# Mutations in an antibody Fv directed at a bacterial DUF302 protein

The target is a bacterial DUF302 domain-containing protein. The site lies mainly on helices near its C-terminus and the loop between them, with a contribution from the N-terminal segment.

Target sequence: MKYGFSKITDYSFEEAIQKVTDELKKEGFGVLTTIDVKETLKNKLNVDFKKYTILGACNPSLAHQALQAEEELGLLLPCNVIVYEKEGKSVVSVFDPMILAYIIDNPNMKAVAEEVKIKLERVLEAV

Starting Fv: VH: QVQLQQSGAELMKPGASVKISCKATGYNIDDYPLEWVKQRPGHGLEWIGEIILRYGIIHYNEKFKGKATFTADKSSNTAYMQLSSLTSEDSAVYYCARQGDKGEFFIFYWGQGTSVTVSS VL: DIKMTQSPSSMYASLGERVTITCKASQDILNHLNWFQQKPGKSPKTLIYRASTLRDGVPSRFSGSGSGQDYSLTISSLEYEDMGIYYCLQDVLPPFTFGSGTKLEIK

All structures and outcomes here are computed predictions, and real binding may differ. Residues are numbered sequentially along each chain, not by an antibody scheme. Each variant is built on and compared with the template, the best design up to that point.

## Heavy glycine 103 to leucine; light leucine 93 to proline

This variant ranks far worse and yields no reliable complex. In the template, heavy Gly103 in CDR-H3 grazes target Ile118 and Glu121, while light Leu93 in CDR-L3 rests against target Asp105, Asn106 and Pro107. Leucine may crowd the first position, or proline may distort the loop at the second.

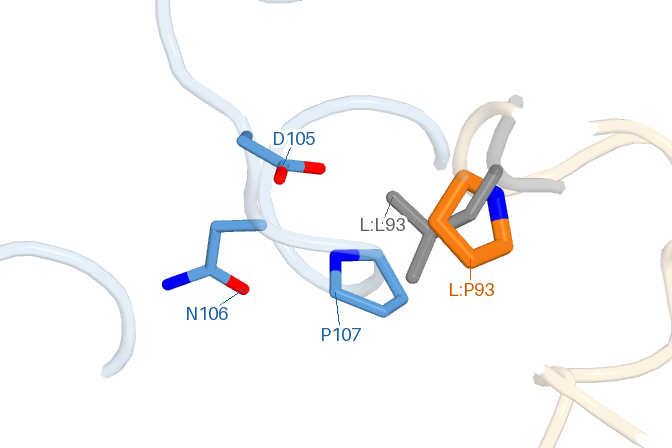
Light leucine 93 to proline beside target Asp105, Asn106 and Pro107, with the old side chain gray, the new one orange and target residues blue. Each close-up shows one of several predicted models, with close polar atoms joined by dashes; the discussion ignores those that don't recur across predictions.

## Heavy arginine 54 to tyrosine and tyrosine 55 to methionine; light valine 92 to tryptophan

The modelled interaction gets much weaker, leaving the binding mode uncertain. In the template's CDR-H2, heavy Arg54 hydrogen-bonds to the backbone of target Gly4, despite the like charge of target Lys2 nearby. Heavy Tyr55 hydrogen-bonds to target Asp96 and lies against target Tyr3, Ile99 and Tyr102; methionine offers neither its hydroxyl nor its ring. Tryptophan may also be too large where light Val92 meets target Pro107.

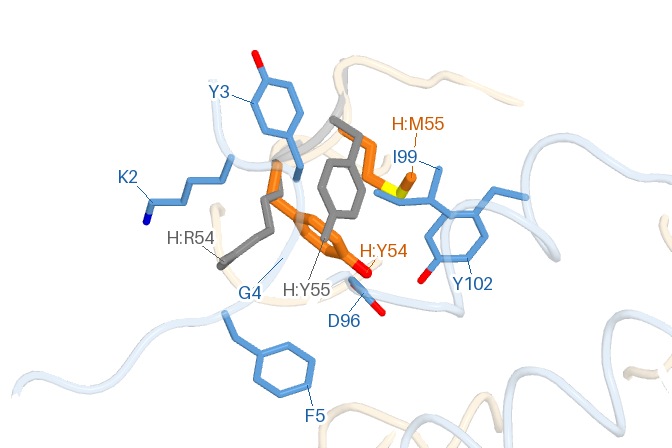
Heavy tyrosine 55 to methionine and arginine 54 to tyrosine, superposed on the template's pose, near target Lys2, Gly4, Asp96 and Tyr102.

## Heavy isoleucine 52 to methionine; light leucine 93 to phenylalanine

Together these mutations rank far worse, and the Fv cannot be placed with confidence. Heavy Ile52 originally touches target Tyr102, and light Leu93 the target loop. Both replacements remain hydrophobic, which suggests that shape matters in at least one position.

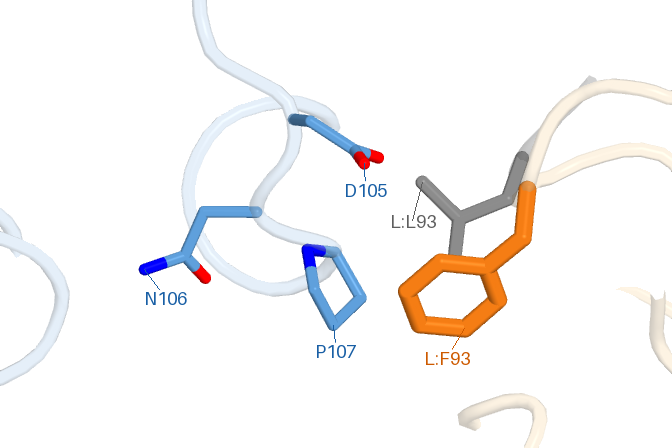
Light leucine 93 to phenylalanine beside target Asp105, Asn106 and Pro107.

## Light arginine 50 to lysine

This single mutation greatly weakens the modelled interaction, and no dependable pose emerges. Light Arg50 in CDR-L2 forms a salt bridge with target Glu114. Lysine keeps the charge with less reach and fewer hydrogen-bond donors, but the contacts do not explain so large a drop.

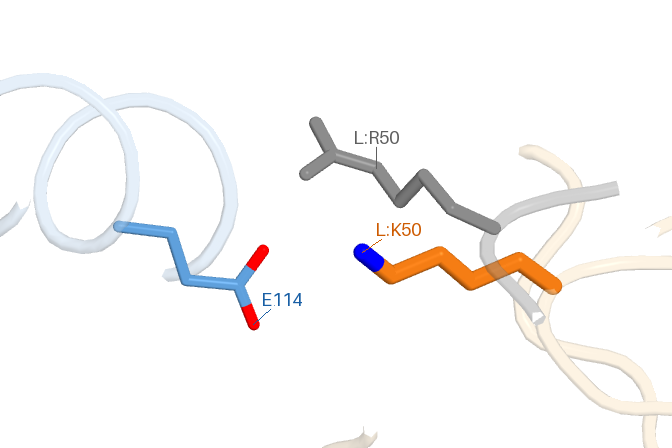
Light arginine 50 to lysine next to target Glu114.

## Heavy glycine 103 to tryptophan and phenylalanine 105 to asparagine

The variant ranks far below the template, with its position on the target unresolved. Heavy Phe105 normally lies across target Met98, Glu114, Lys117 and Ile118. A small polar asparagine probably covers their nonpolar surfaces poorly, and tryptophan may not fit in place of glycine.

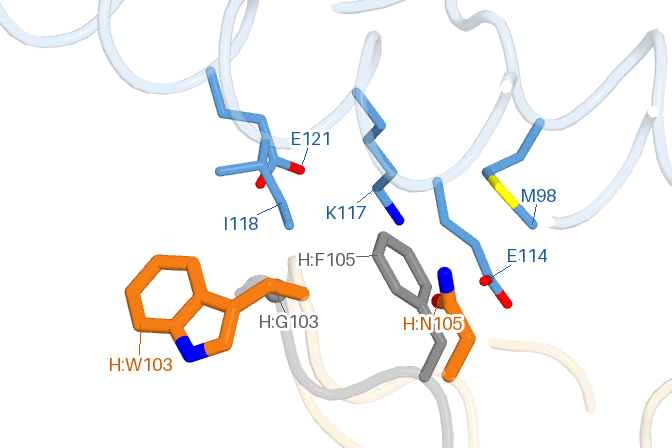
Heavy phenylalanine 105 to asparagine and glycine 103 to tryptophan, with target Met98, Glu114, Lys117, Ile118 and Glu121.

## Heavy arginine 54 to tryptophan; light aspartate 91 to tyrosine and phenylalanine 96 to lysine

A much weaker modelled interaction follows, without a trustworthy structure. In the template, the backbone of light Asp91 hydrogen-bonds to target Lys110, which light Phe96 only brushes. Removing an acid and adding a base could repel that lysine. The hydrogen bond from heavy Arg54 to the target backbone is also at risk.

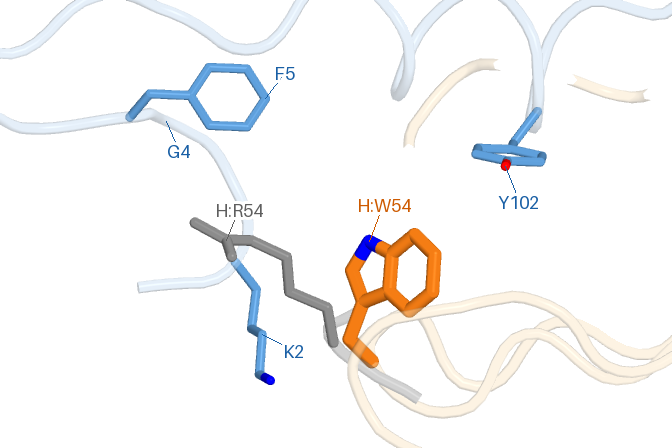
Heavy arginine 54 to tryptophan near target Lys2, Gly4, Phe5 and Tyr102.

## Light asparagine 31 to serine, arginine 50 to lysine and proline 94 to arginine

This variant ranks better and becomes the template. Where proline makes no lasting contact, light Arg94 forms a salt bridge with target Asp105 and hydrogen-bonds to the backbone of target Ala101, making it the likeliest contributor. Light position 31 has no stable contact before or after. Light Lys50 keeps the bridge to target Glu114, so its earlier penalty appears to depend on context. Packing is lost between heavy Arg54 and target Lys2, and between light Leu93 and target Asn106.

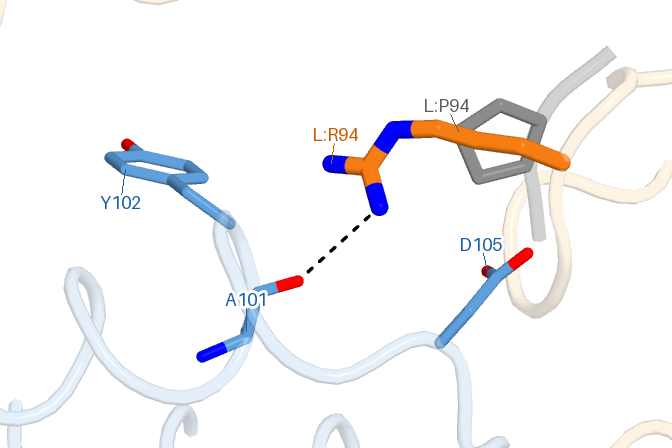
Light proline 94 to arginine with target Ala101, Tyr102 and Asp105.

## Heavy isoleucine 52 to lysine and phenylalanine 105 to tryptophan

The pair ranks far worse and gives no convincing complex. Lysine brings a charge to a nonpolar contact with target Tyr102, while tryptophan may overfill the patch around target Met98 and Ile118. Either could be responsible.

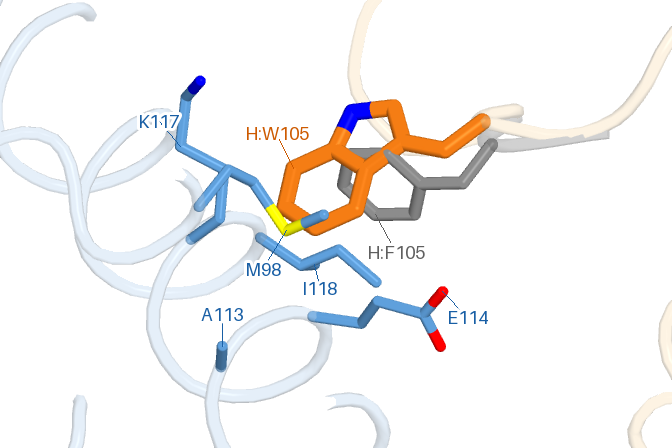
Heavy phenylalanine 105 to tryptophan, superposed on the template's pose, near target Met98, Glu114, Lys117 and Ile118.

## Heavy asparagine 28 to threonine and phenylalanine 108 to isoleucine

The modelled interaction gets stronger, and both mutations are carried forward. Neither position, in CDR-H1 and CDR-H3 respectively, touches the target consistently before or after. Heavy Arg54 regains its packing against target Lys2, but the contacts offer no direct explanation.

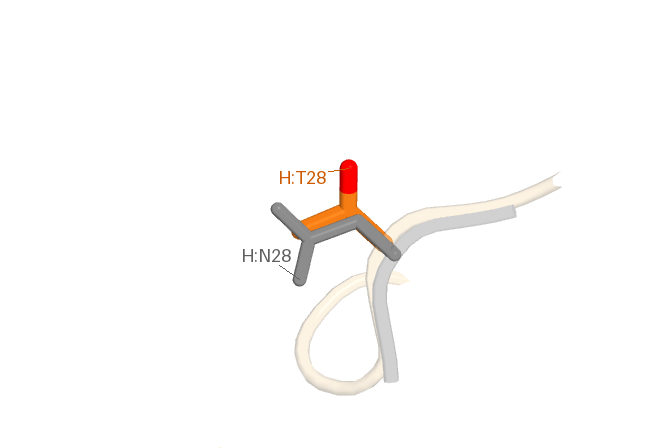
Heavy asparagine 28 to threonine, with no target residue close enough to draw.

## Light arginine 94 to proline

The reversion ranks worse, so arginine stays. Proline merely grazes target Asp105, giving up the salt bridge and the hydrogen bond to target Ala101. Added packing of heavy Ile57 on target Tyr102 and light Leu93 on target Asn106 does not compensate. This variant isolates the benefit of light Arg94.

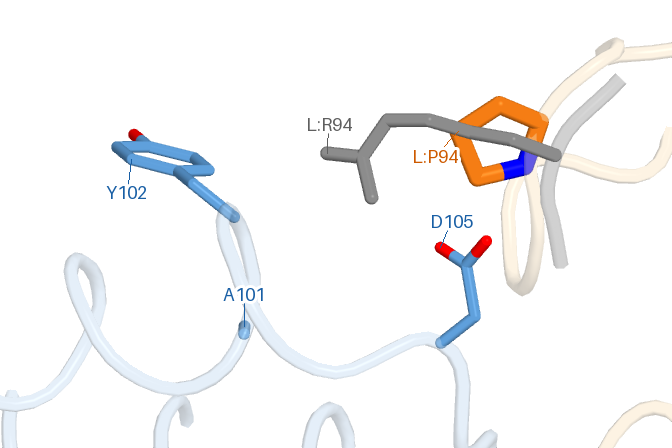
Light arginine 94 to proline with target Ala101, Tyr102 and Asp105.

## Heavy proline 33 to alanine and tyrosine 55 to phenylalanine; light arginine 94 to tyrosine

Here the modelled interaction weakens sharply, and the pose becomes unreliable. Alanine trims heavy Pro33, which rests on target Tyr102. Phenylalanine lacks the hydroxyl for bonding to target Asp96, and tyrosine cannot form a salt bridge with target Asp105. These likely losses cannot be ranked against each other.

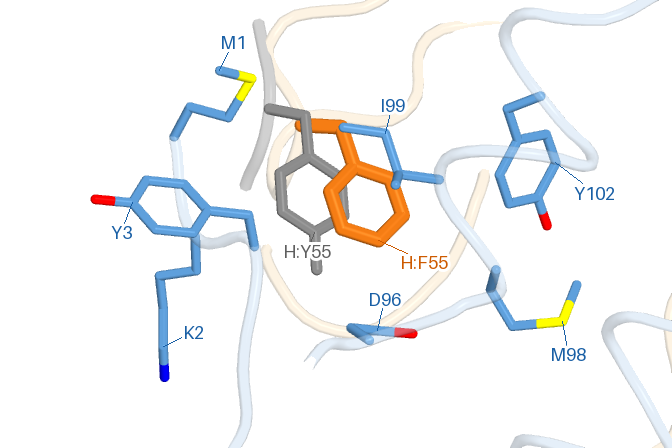
Heavy tyrosine 55 to phenylalanine near target Lys2, Asp96, Ile99 and Tyr102.

## Heavy phenylalanine 106 to glycine

This mutation ranks better and joins the template. Neither residue makes a persistent target contact. Elsewhere, light Arg94 gains a hydrogen bond to the backbone of target Tyr102, and light Lys50 recovers its bridge to target Glu114, absent from the preceding template. Less bulk or more flexibility in CDR-H3 may let the Fv settle more favorably.

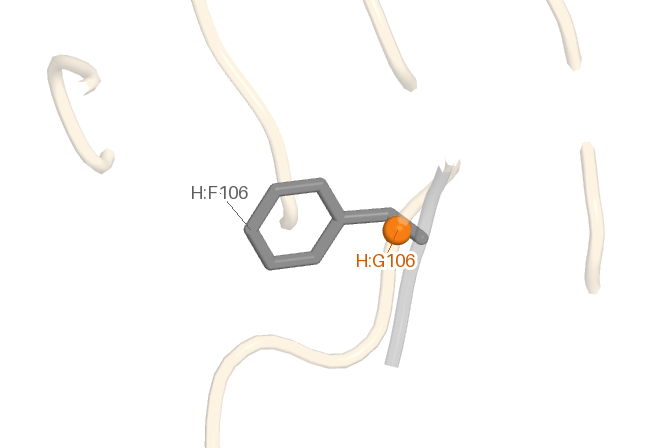
Heavy phenylalanine 106 to glycine, with no target residue near enough to show.

## Heavy isoleucine 52 to valine; light threonine 53 to asparagine

The ranking is essentially unchanged, and the template is retained. Valine, β-branched like isoleucine, still contacts target Tyr102, now joined by heavy Ile57, while light Arg94 loses its bond to that residue's backbone. Light position 53 makes no regular contact in either form.

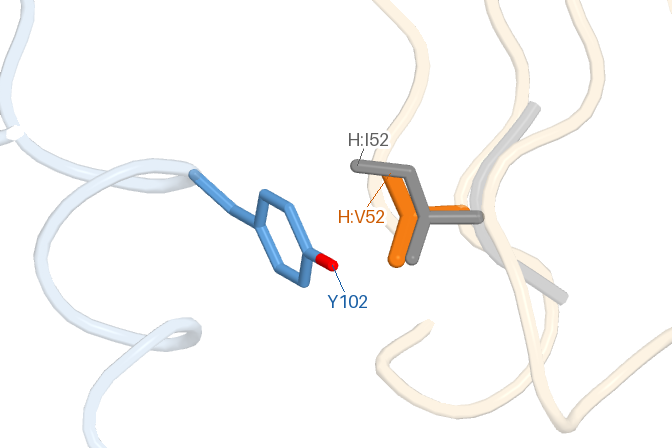
Heavy isoleucine 52 to valine beside target Tyr102.

## Heavy histidine 59 to tryptophan; light valine 92 to leucine

This variant ranks far worse. Heavy Trp59 keeps histidine's hydrogen bond to the backbone of target Tyr102, but its packing shifts from that residue to target Asp105. Light Leu92 still meets target Pro107. However, light Leu30 loses contact with that proline, and light Arg94 loses its bonds to the target backbone, suggesting that the added bulk displaces neighbors.

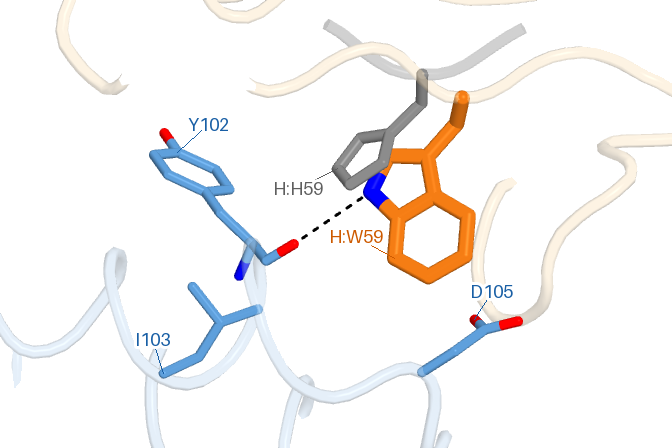
Heavy histidine 59 to tryptophan with target Tyr102, Ile103 and Asp105.

## Heavy isoleucine 52 to valine; light aspartate 91 to isoleucine

The modelled interaction becomes much weaker. Heavy Val52 still touches target Tyr102 and light Ile91 keeps the backbone hydrogen bond to target Lys110, although heavy Phe105 loses contact with target Met98. Because an earlier variant tolerates heavy Val52, the light mutation is the likelier cause, perhaps through loss of negative charge near target Lys110.

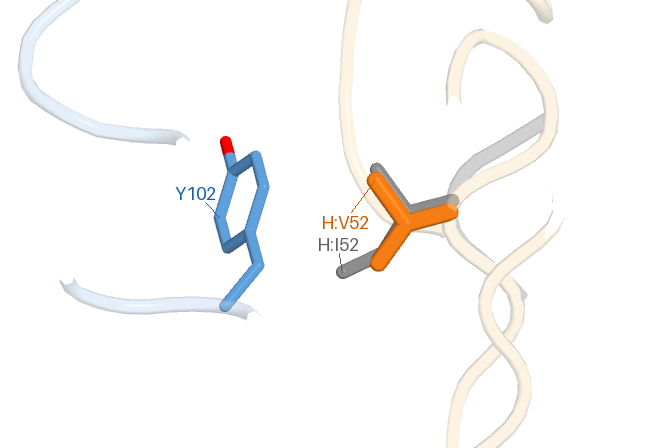
Heavy isoleucine 52 to valine next to target Tyr102.

## The final design

The best design ranks far better than the start and has a confidently predicted interface. Its heavy chain carries asparagine 28 to threonine, phenylalanine 106 to glycine and phenylalanine 108 to isoleucine. Its light chain carries asparagine 31 to serine, arginine 50 to lysine and proline 94 to arginine.

Final Fv: VH: QVQLQQSGAELMKPGASVKISCKATGYTIDDYPLEWVKQRPGHGLEWIGEIILRYGIIHYNEKFKGKATFTADKSSNTAYMQLSSLTSEDSAVYYCARQGDKGEFGIIYWGQGTSVTVSS VL: DIKMTQSPSSMYASLGERVTITCKASQDILSHLNWFQQKPGKSPKTLIYKASTLRDGVPSRFSGSGSGQDYSLTISSLEYEDMGIYYCLQDVLRPFTFGSGTKLEIK

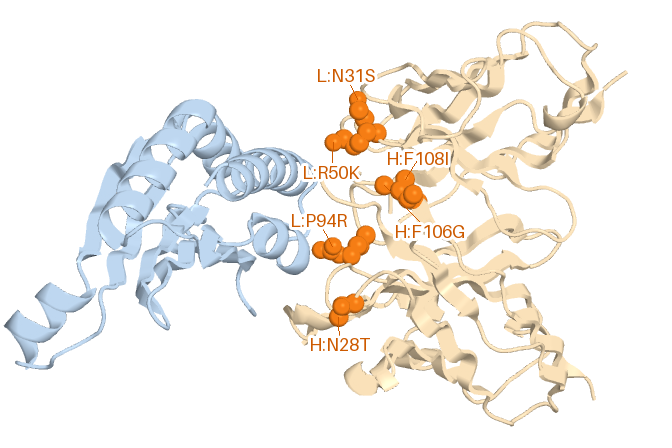
The final complex, with the target pale blue, the Fv pale orange and side chains that differ from the start as orange spheres.

## What the target wants from a binder

The predictions favor compact side chains around target Tyr102: heavy Pro33, heavy His59, and isoleucine or valine at heavy 52. Heavy Tyr55 adds a ring and a hydrogen bond to target Asp96, while heavy Phe105 covers target Met98 and Ile118. Aliphatic light Leu30, Val92 and Leu93 surround target Pro107.

Polar contacts frame this packing. The best supported is light Arg94, which engages target Asp105 and the nearby backbone. Light Lys50 and His32 meet target Glu114, heavy Lys102 pairs with target Glu125, light Asp91 sits by target Lys110, and heavy Arg54 bonds to the target's N-terminal backbone. Smaller residues are favored at heavy 106, and possibly 108, although neither makes steady target contact.

The predictions disfavor enlarging contact residues or removing their polar groups, though most of that evidence comes from combined mutations. Even arginine to lysine at light 50 is unfavorable alone in the starting design, so keeping the charge does not guarantee keeping the modelled interaction.